The target was the VanZ-like domain-containing protein from Pseudomonas.

Target sequence: MDPSTLQSLKLGIISATGLSRDALHIYVGLGLLIATSCITRKSLGSLSSWLVVLAGASLIELFDLMDDKASLGYWRWGASLHDIVNTLFWPTVLVVAYRFRLIKF

Starting minibinder: PELEEAKARFYTAVRRLITTIITIIYILIESDDEEEDEELEVLLFSTTFSNIKELVAAPIDYQDVLEANQ

Predicted structure:
Amino acid sequence: MDPSTLQSLKLGIISATGLSRDALHIYVGLGLLIATSCITRKSLGSLSSWLVVLAGASLIELFDLMDDKASLGYWRWGASLHDIVNTLFWPTVLVVAYRFRLIKF
Amino acid sequence: PELEEAKARFYTAVRRLITTIITIIYILIESDDEEEDEELEVLLFSTTFSNIKELVAAPIDYQDVLEANQ
């Protein structure tokens, strides 16, 4: 997928939903975790499902970094780290909570 | 020749990460265990992190080669 295609899709989603970019990354992280767990029939606390979320988030942000370099002339590592943190925060919380038996599912 | 090598490294890194995602999903679907083998988890973590490192490194190298050839 071309970086411009991914950015167009992201802008379309933002426009249609009225959500902030930060909110969309949070939803993507949870959505990926839930989708992976549903497809594989594993718990939301599965570490391997979390790993899929990490890999997917990394791939998505790579295209953002490339688009930033192409348009701005430098790598916006801070913005991408921020987006990865937004994507992974709640999946990580769920995996940790499940592993420490703070929640059951 | 240098540019083509950097481009190939980048596409290989993307392909490897996508392949890793598909492989993890396939392994999870085929597993009926309630919990994954710890050795398998270590392997999956190691492989995924290695592929992510390459995914970060390859685009930087590609852009450096592009800029050097301008």
């Amino acid at each position: 997928m071309d970086p411009s295609t991914l950015q167009s899709l992201k802008l379309g989603i933002i426009s249609a939903t009225g959500l902030s970019r930060d909110a969309l990354h949070i939803y993507v992280g949870l959505g990926l975790l839930i989708a992976t767990s549903c497809i594989t029939r594993k718990s939301l606390g599965s570490l391997s499902s979390w790993l899929v979320v990490l890999a997917g988030a990394s791939l998505i942000e790579l295209f953002d970094l490339m688009d930033d370099k192409a348009s701005l002339g430098y790598w916006r590592w801070g913005a991408s780290l921020h987006d990865i943190v937004n994507t992974l925060f709640w999946p990580t919380v769920l995996v940790v909570a499940y592993r420490f038996r703070l929640i059951k599912f | 020749p240098e540019l083509e090598e950097a481009k190939a490294r980048f596409y290989t890194a993307v392909r490897r990460l996508i392949t890793t995602i598909i492989t993890i999903i396939y392994i999870l679907i085929e597993s009926d265990d309630e919990e994954e083998d710890e050795e398998l988890e270590v392997l999956l973590f190691s492989t995924t992190f290695s592929n992510i490192k390459e995914l970060v490194a390859a685009p930087i190298d590609y852009q450096d080669v592009l800029e050097a050839n301008q």

Nothing here was measured; the structures and the effects on binding are all computed predictions.

The first mutant was I25S+E67W, changing Ile25 in the binder's first helix and Glu67 in its second. Neither had assignable contacts, because the starting design could not be placed reliably on the target. Predicted binding showed a loss relative to the start. The mutant had no trustworthy placement either, leaving no structural explanation, and the start remained the working design.

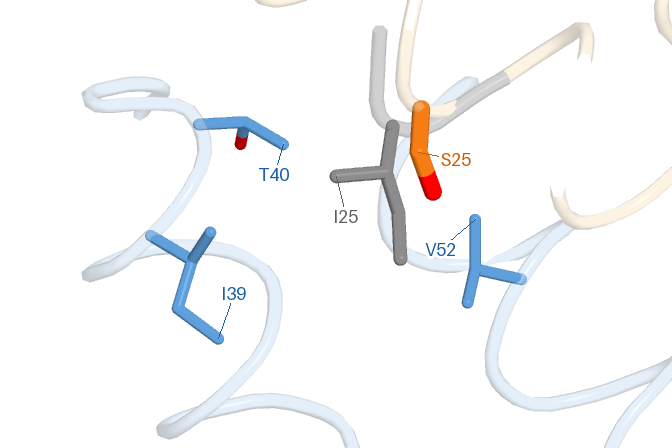
I25S near target Ile39, Thr40 and Val52, with the old side chain in gray, the new one in orange and target residues in blue. Only one of the repeated predictions is pictured each time, with dashes for its possible hydrogen bonds; some don't hold up in repeat predictions, and the text doesn't count them.

D33W replaced Asp33 in the binder's loop, whose partners were likewise unknown. The prediction flagged a possible affinity loss. With a bulky aromatic in place of the small acid, the binding mode was still unresolved, and the mutation was dropped.

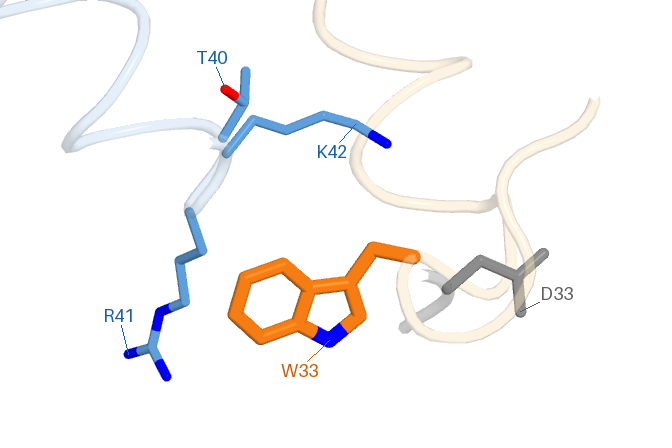
D33W beside target Thr40, Arg41 and Lys42.

V56I added one carbon to Val56, a second-helix residue with no defined contacts. With this mutation, predicted binding went up. The binder now took a definite position, with Ile56 against target Trp77, so the extra nonpolar reach may have helped seat the helix. This became the working design.

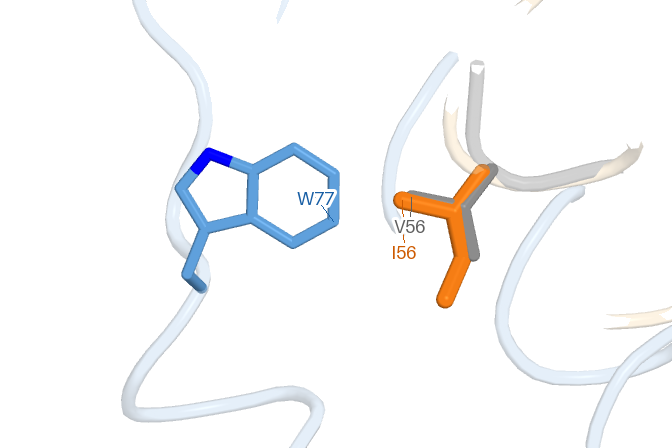
V56I with target Trp77.

I21S+F49I changed first-helix Ile21, which lay against target Ala55, and second-helix Phe49, which lay against target Leu54. The result was modelled as a far looser binder than the working design. It no longer docked convincingly. Shrinking two hydrophobic contacts probably undermined the interface, though their separate costs are unknown.

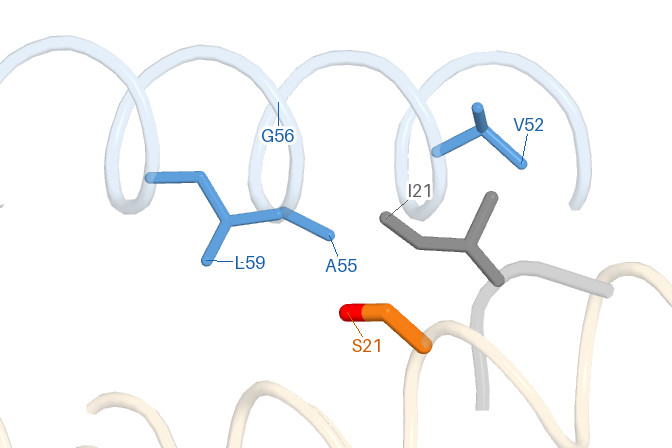
I21S among target Val52, Ala55, Gly56 and Leu59.

P59M replaced a second-helix proline that touched target Leu62. In silico, affinity improved greatly over the working design. Met59 kept that contact and also reached target Leu65, Met66, Trp75 and Trp77. Binder Tyr62 picked up target Met66 and binder Glu34 met target Lys42, while binder Leu55 left target Ser58 and Leu59. A long, flexible nonpolar side chain likely suited this hydrophobic patch, and removing proline may also have steadied the helix. P59M was kept.

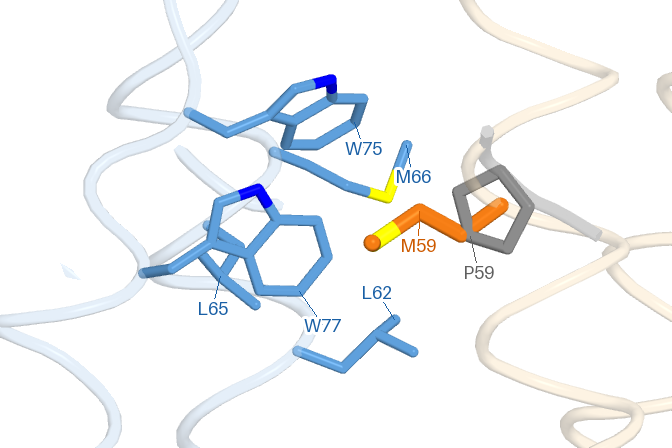
P59M with target Leu62, Leu65, Met66, Trp75 and Trp77.

I29V shortened Ile29, which rested on target Thr40 from the end of the first helix. In the model it seemed inconsequential for binding. Valine still reached Thr40, suggesting that the extra carbon had added little. The working design kept isoleucine.

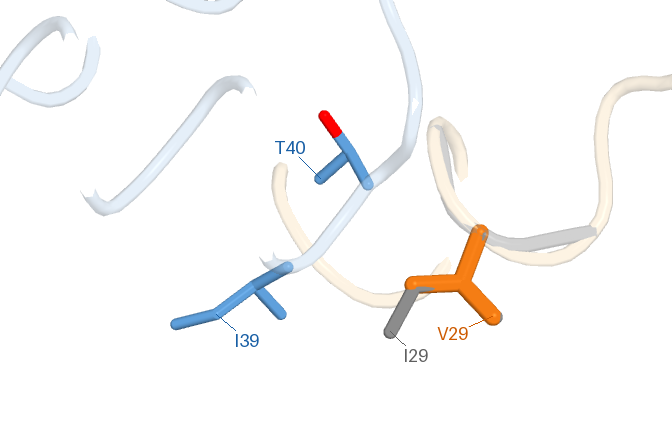
I29V next to target Ile39 and Thr40.

E41D shortened second-helix Glu41, which formed a salt bridge with target Arg99. Computed binding came out at parity with the working design. Asp41 lost the bridge and only grazed target Leu47 and Ser48. In the binder's loop, Asp33 traded its backbone hydrogen bond to target Lys42 for a salt bridge, and Glu34 lost contacts with target Lys42 and Ser43. One charge pair may have offset the other. The mutation was not retained.

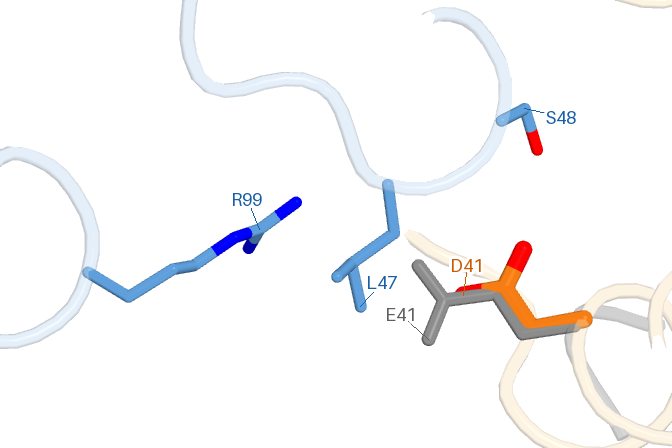
E41D with target Leu47, Ser48 and Arg99.

E34D altered loop residue Glu34, which leaned on target Lys42 and hydrogen-bonded to the backbone of target Ser43. It was flagged as a possible no-op for predicted affinity. Asp34 held the Ser43 bond and exchanged the Lys42 contact for a hydrogen bond to target Tyr98, apparently an even trade. Glu34 stayed.

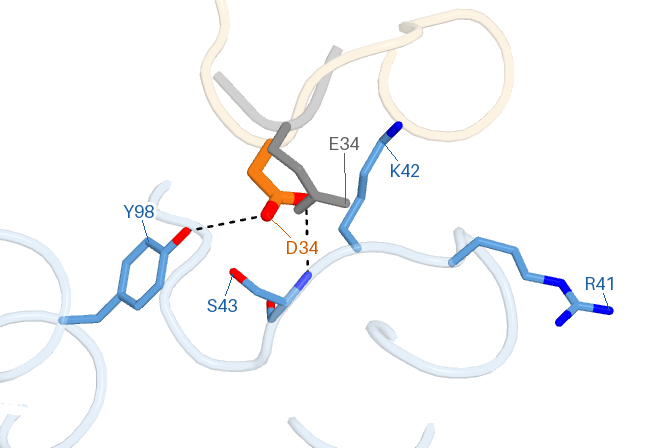
E34D near target Arg41, Lys42, Ser43 and Tyr98.

L28F+Q63M involved both helices. Leu28 touched target Thr40, Lys42 and Ser48, with a backbone hydrogen bond to Lys42, while Gln63 touched target Lys69 and Trp75. When both were mutated, predicted binding went down. Met63 added target Met66 and Ala70, and Phe28 kept the same neighbors, but binder residues 28 and 31 both lost their backbone bonds to Lys42. The larger ring may have disturbed that pairing, although neither mutation was tried alone.

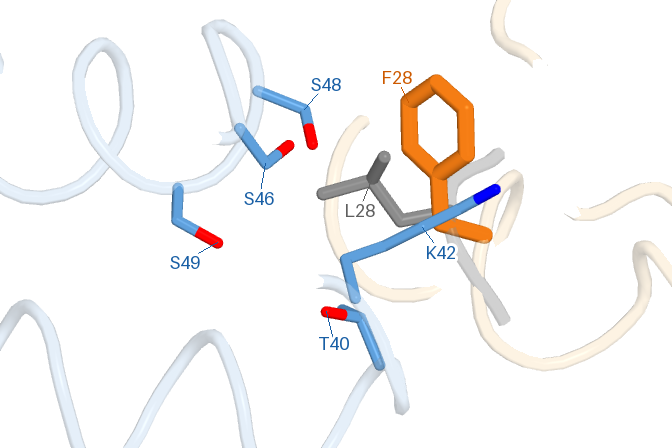
L28F with target Thr40, Lys42 and Ser48.

L28N put a polar side chain at that same leucine beside target Thr40, Lys42 and Ser48. The mutant was predicted to be as tight a binder as the working design. Asn28 touched Thr40 and Lys42 and hydrogen-bonded to Ser48. Its backbone bond to Lys42 was gone, but binder Ser31 gained a hydrogen bond there, perhaps compensating. It was not carried forward.

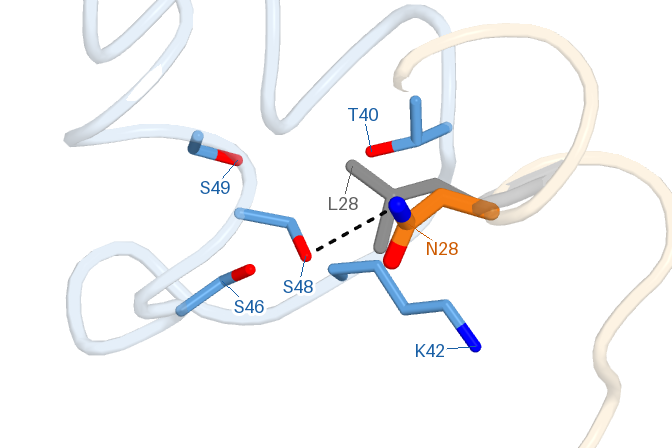
L28N alongside target Thr40, Lys42 and Ser48.

I60N+E67Q changed two second-helix residues: Ile60, which sat against target Trp77, and Glu67, which was salt-bridged to target Lys69. Computed affinity declined sharply relative to the working design. Asn60 hardly reached the tryptophan, Gln67 touched the lysine without pairing charges, and binder Met59 lost target Met66. Poorer packing around the hydrophobic patch was a plausible cause, but this mutant alone could not separate it from the lost charge.

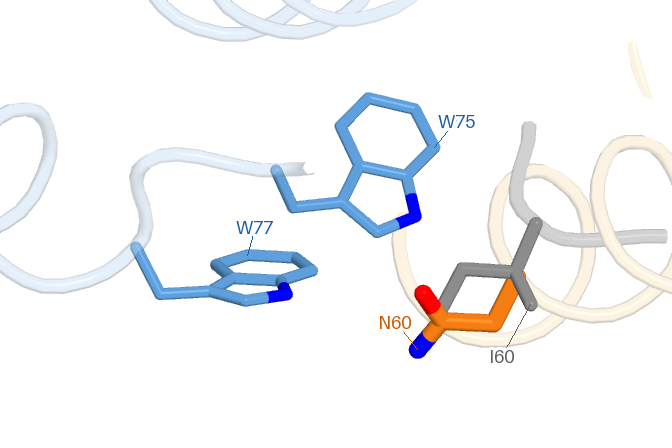
I60N by target Trp75 and Trp77.

L28A+I29R replaced neighboring first-helix residues that both touched target Thr40, with Leu28 also contacting target Lys42 and Ser48. The pair appeared favorable to binding in the model. Ala28 kept Thr40 and the backbone bond to Lys42, while Arg29 hydrogen-bonded to the backbone of target Ile39, despite lying near the like-charged target Arg41. Binder Ile21, Ile25 and Glu35 gained contacts with target Val52, Thr40 and Arg99, respectively, while binder Glu34 left Lys42. Closer seating of the helix, the new hydrogen bond or both may have helped. Both mutations joined the working design.

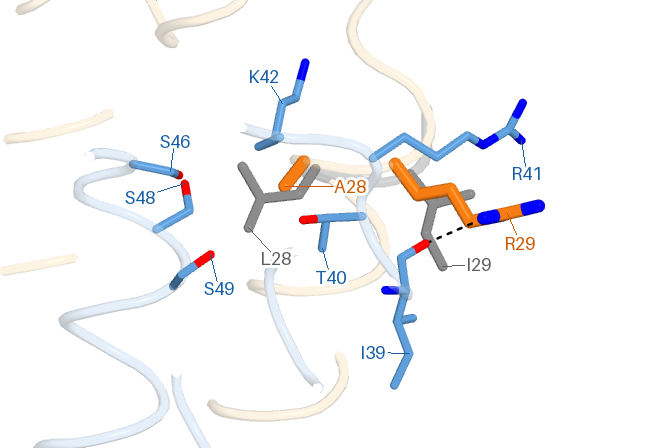
L28A+I29R with target Ile39, Thr40, Arg41, Lys42 and Ser48.

L55E put an acid in place of second-helix Leu55, which contacted target Leu62. Predicted binding showed a loss relative to the working design. Glu55 still touched Leu62, so the likely cost was holding a charged group against a nonpolar surface with nothing to pair with.

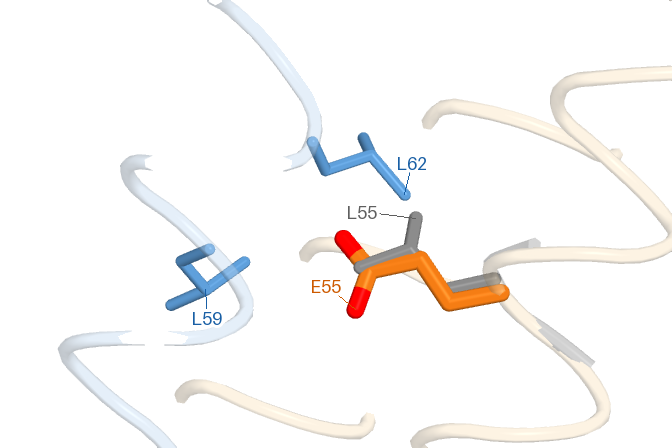
L55E near target Leu59 and Leu62.

V14T changed first-helix Val14, which only brushed target Leu59 and Phe63. The prediction suggested a possible no-op for affinity. Thr14 settled against Phe63, and target Leu62 gained binder Ile56 while losing binder Phe10. Threonine is shaped much like valine, which probably sufficed at this marginal contact. Val14 was left in place.

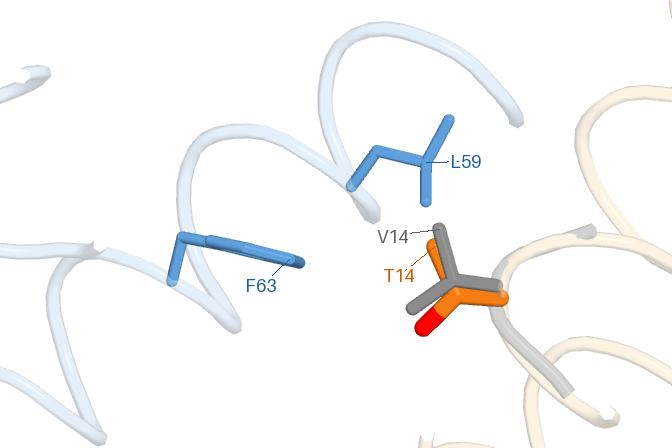
V14T beside target Leu59 and Phe63.

E34F replaced the loop glutamate, which by now lay against target Ser43 and hydrogen-bonded to its backbone and side chain. With phenylalanine there, predicted binding stayed put. Phe34 lay on target Ser48 instead. Binder Asp33 lost its backbone bond to target Lys42 and binder Glu35 lost its salt bridge to target Arg99, while binder Arg29 gained target Thr40. These loop contacts seemed exchangeable, and the mutation was not adopted.

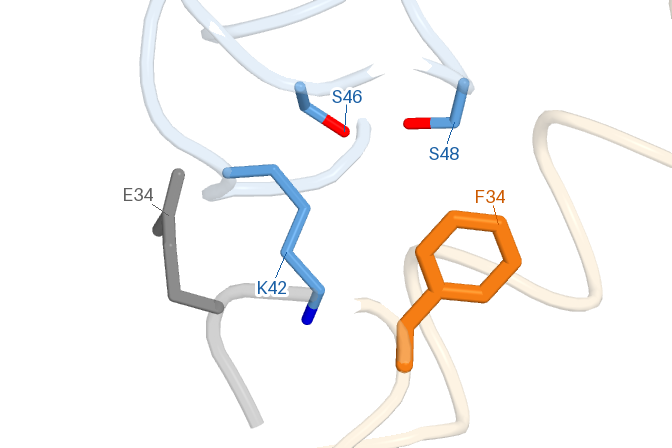
E34F with target Lys42, Ser46 and Ser48, the old binder overlaid on the new pose.

L17R+I24M changed two first-helix residues. Leu17 touched target Ala55 and Leu59, and Ile24 touched target Ser48, Leu51 and Val52. The mutant was predicted to be a much looser binder than the working design. Arg17 kept both neighbors and added hydrogen bonds to target Ser58 and the Ala55 backbone. Met24 lost Ser48, binder Ile21 lost Val52, and binder Glu34 lost its bonds to target Ser43. Burying a charge may have cost more than the new bonds returned, though I24M could have contributed.

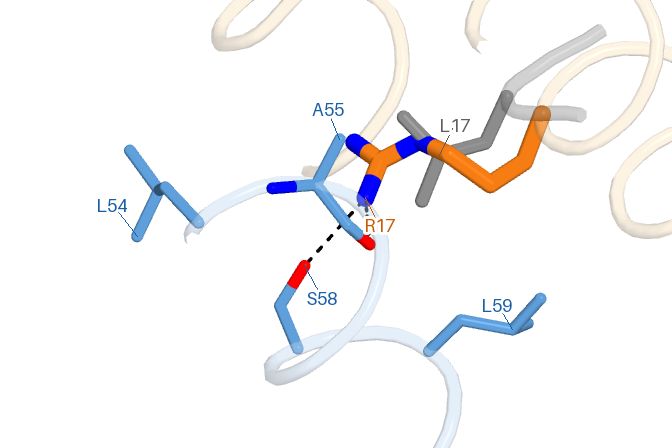
L17R among target Leu54, Ala55, Ser58 and Leu59.

I25R+I56L replaced Ile25, which rested on target Thr40, and Ile56, by then only lightly touching target Leu62 and Trp77. In silico, affinity fell far below that of the working design. No reliable placement remained, so contacts could not explain the drop. Arginine may have been unwelcome near the target's basic loop, but position 56 had already proved sensitive to a small change.

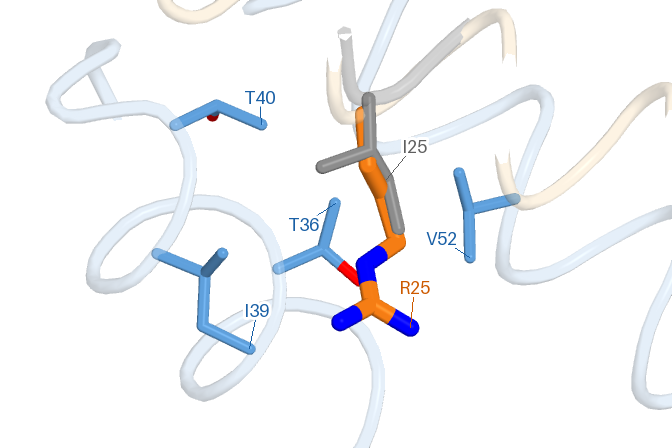
I25R near target Thr36, Ile39, Thr40 and Val52.

I25L exchanged that same Thr40-facing isoleucine for its isomer. It appeared to make no difference to modelled binding. Leu25 shifted to target Val52, while binder Arg29 came against target Thr40 and Arg41. One nonpolar contact presumably stood in for another, and Ile25 was retained.

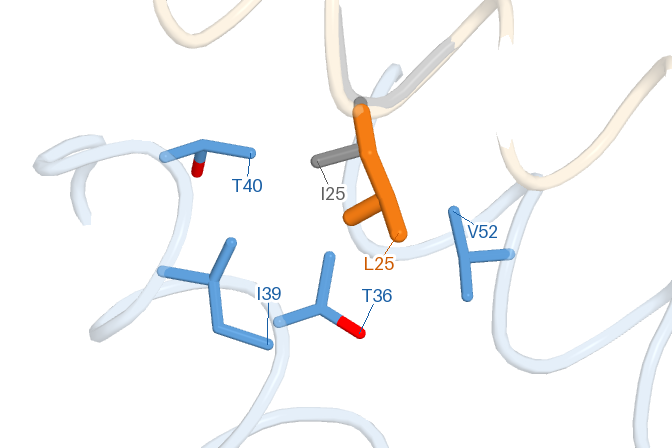
I25L with target Thr36, Ile39, Thr40 and Val52.

E67V removed the second-helix glutamate that paired with target Lys69. The computed result was parity in binding with the working design, which stayed as it was. Val67 made no lasting contact with the target. The salt bridge therefore looked dispensable, which pointed to I60N as the likelier source of the loss in I60N+E67Q.

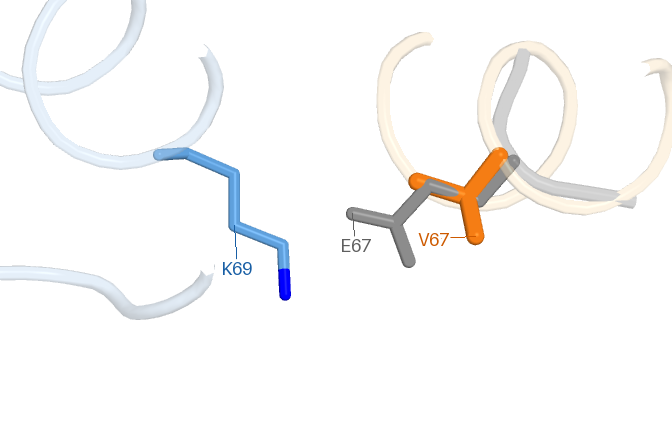
E67V and target Lys69.

The best design overall carried L28A+I29R+V56I+P59M. It was predicted to bind far better than the start, with a confidently modelled interface.

Final sequence: PELEEAKARFYTAVRRLITTIITIIYIARESDDEEEDEELEVLLFSTTFSNIKELIAAMIDYQDVLEANQ

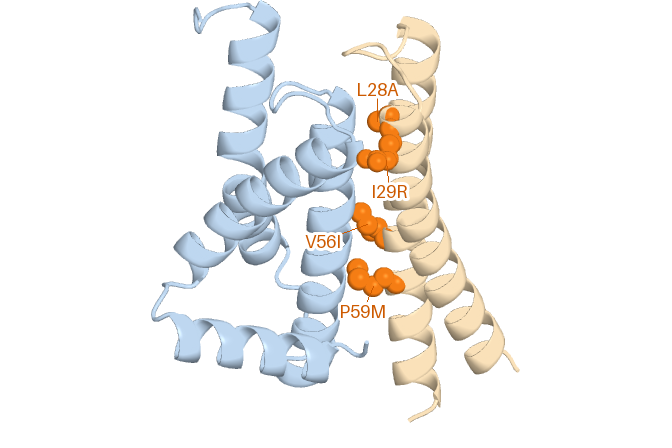
The final complex, with the target in pale blue, the binder in pale orange and side chains that differ from the start as orange spheres.

The predictions favored a largely nonpolar face across both binder helices. The clearest preference was methionine at binder position 59, reaching target Leu62, Leu65, Met66, Trp75 and Trp77. Around it, they favored Ile56 over valine, Leu55 over glutamate and probably a hydrophobic residue at 60. Binder Leu17, Ile21 and Ile24 covered the target helix from Ser48 to Leu59 and looked best left as they were, although they were only changed in double mutants. Position 25 accepted isoleucine or leucine. Binder Phe10, Phe45, Thr48, Ile52 and Tyr62 extended the packing but were never varied.

Near target residues 39 to 42, the predictions favored binder Ala28 and Arg29 together, with hydrogen bonds involving the backbone. The binder's acids at 34, 41 and 67 were each replaceable at little predicted cost. The things to avoid appeared to be charged or small polar residues in the middle of the hydrophobic face, proline at 59 and possibly a bulky ring at 28.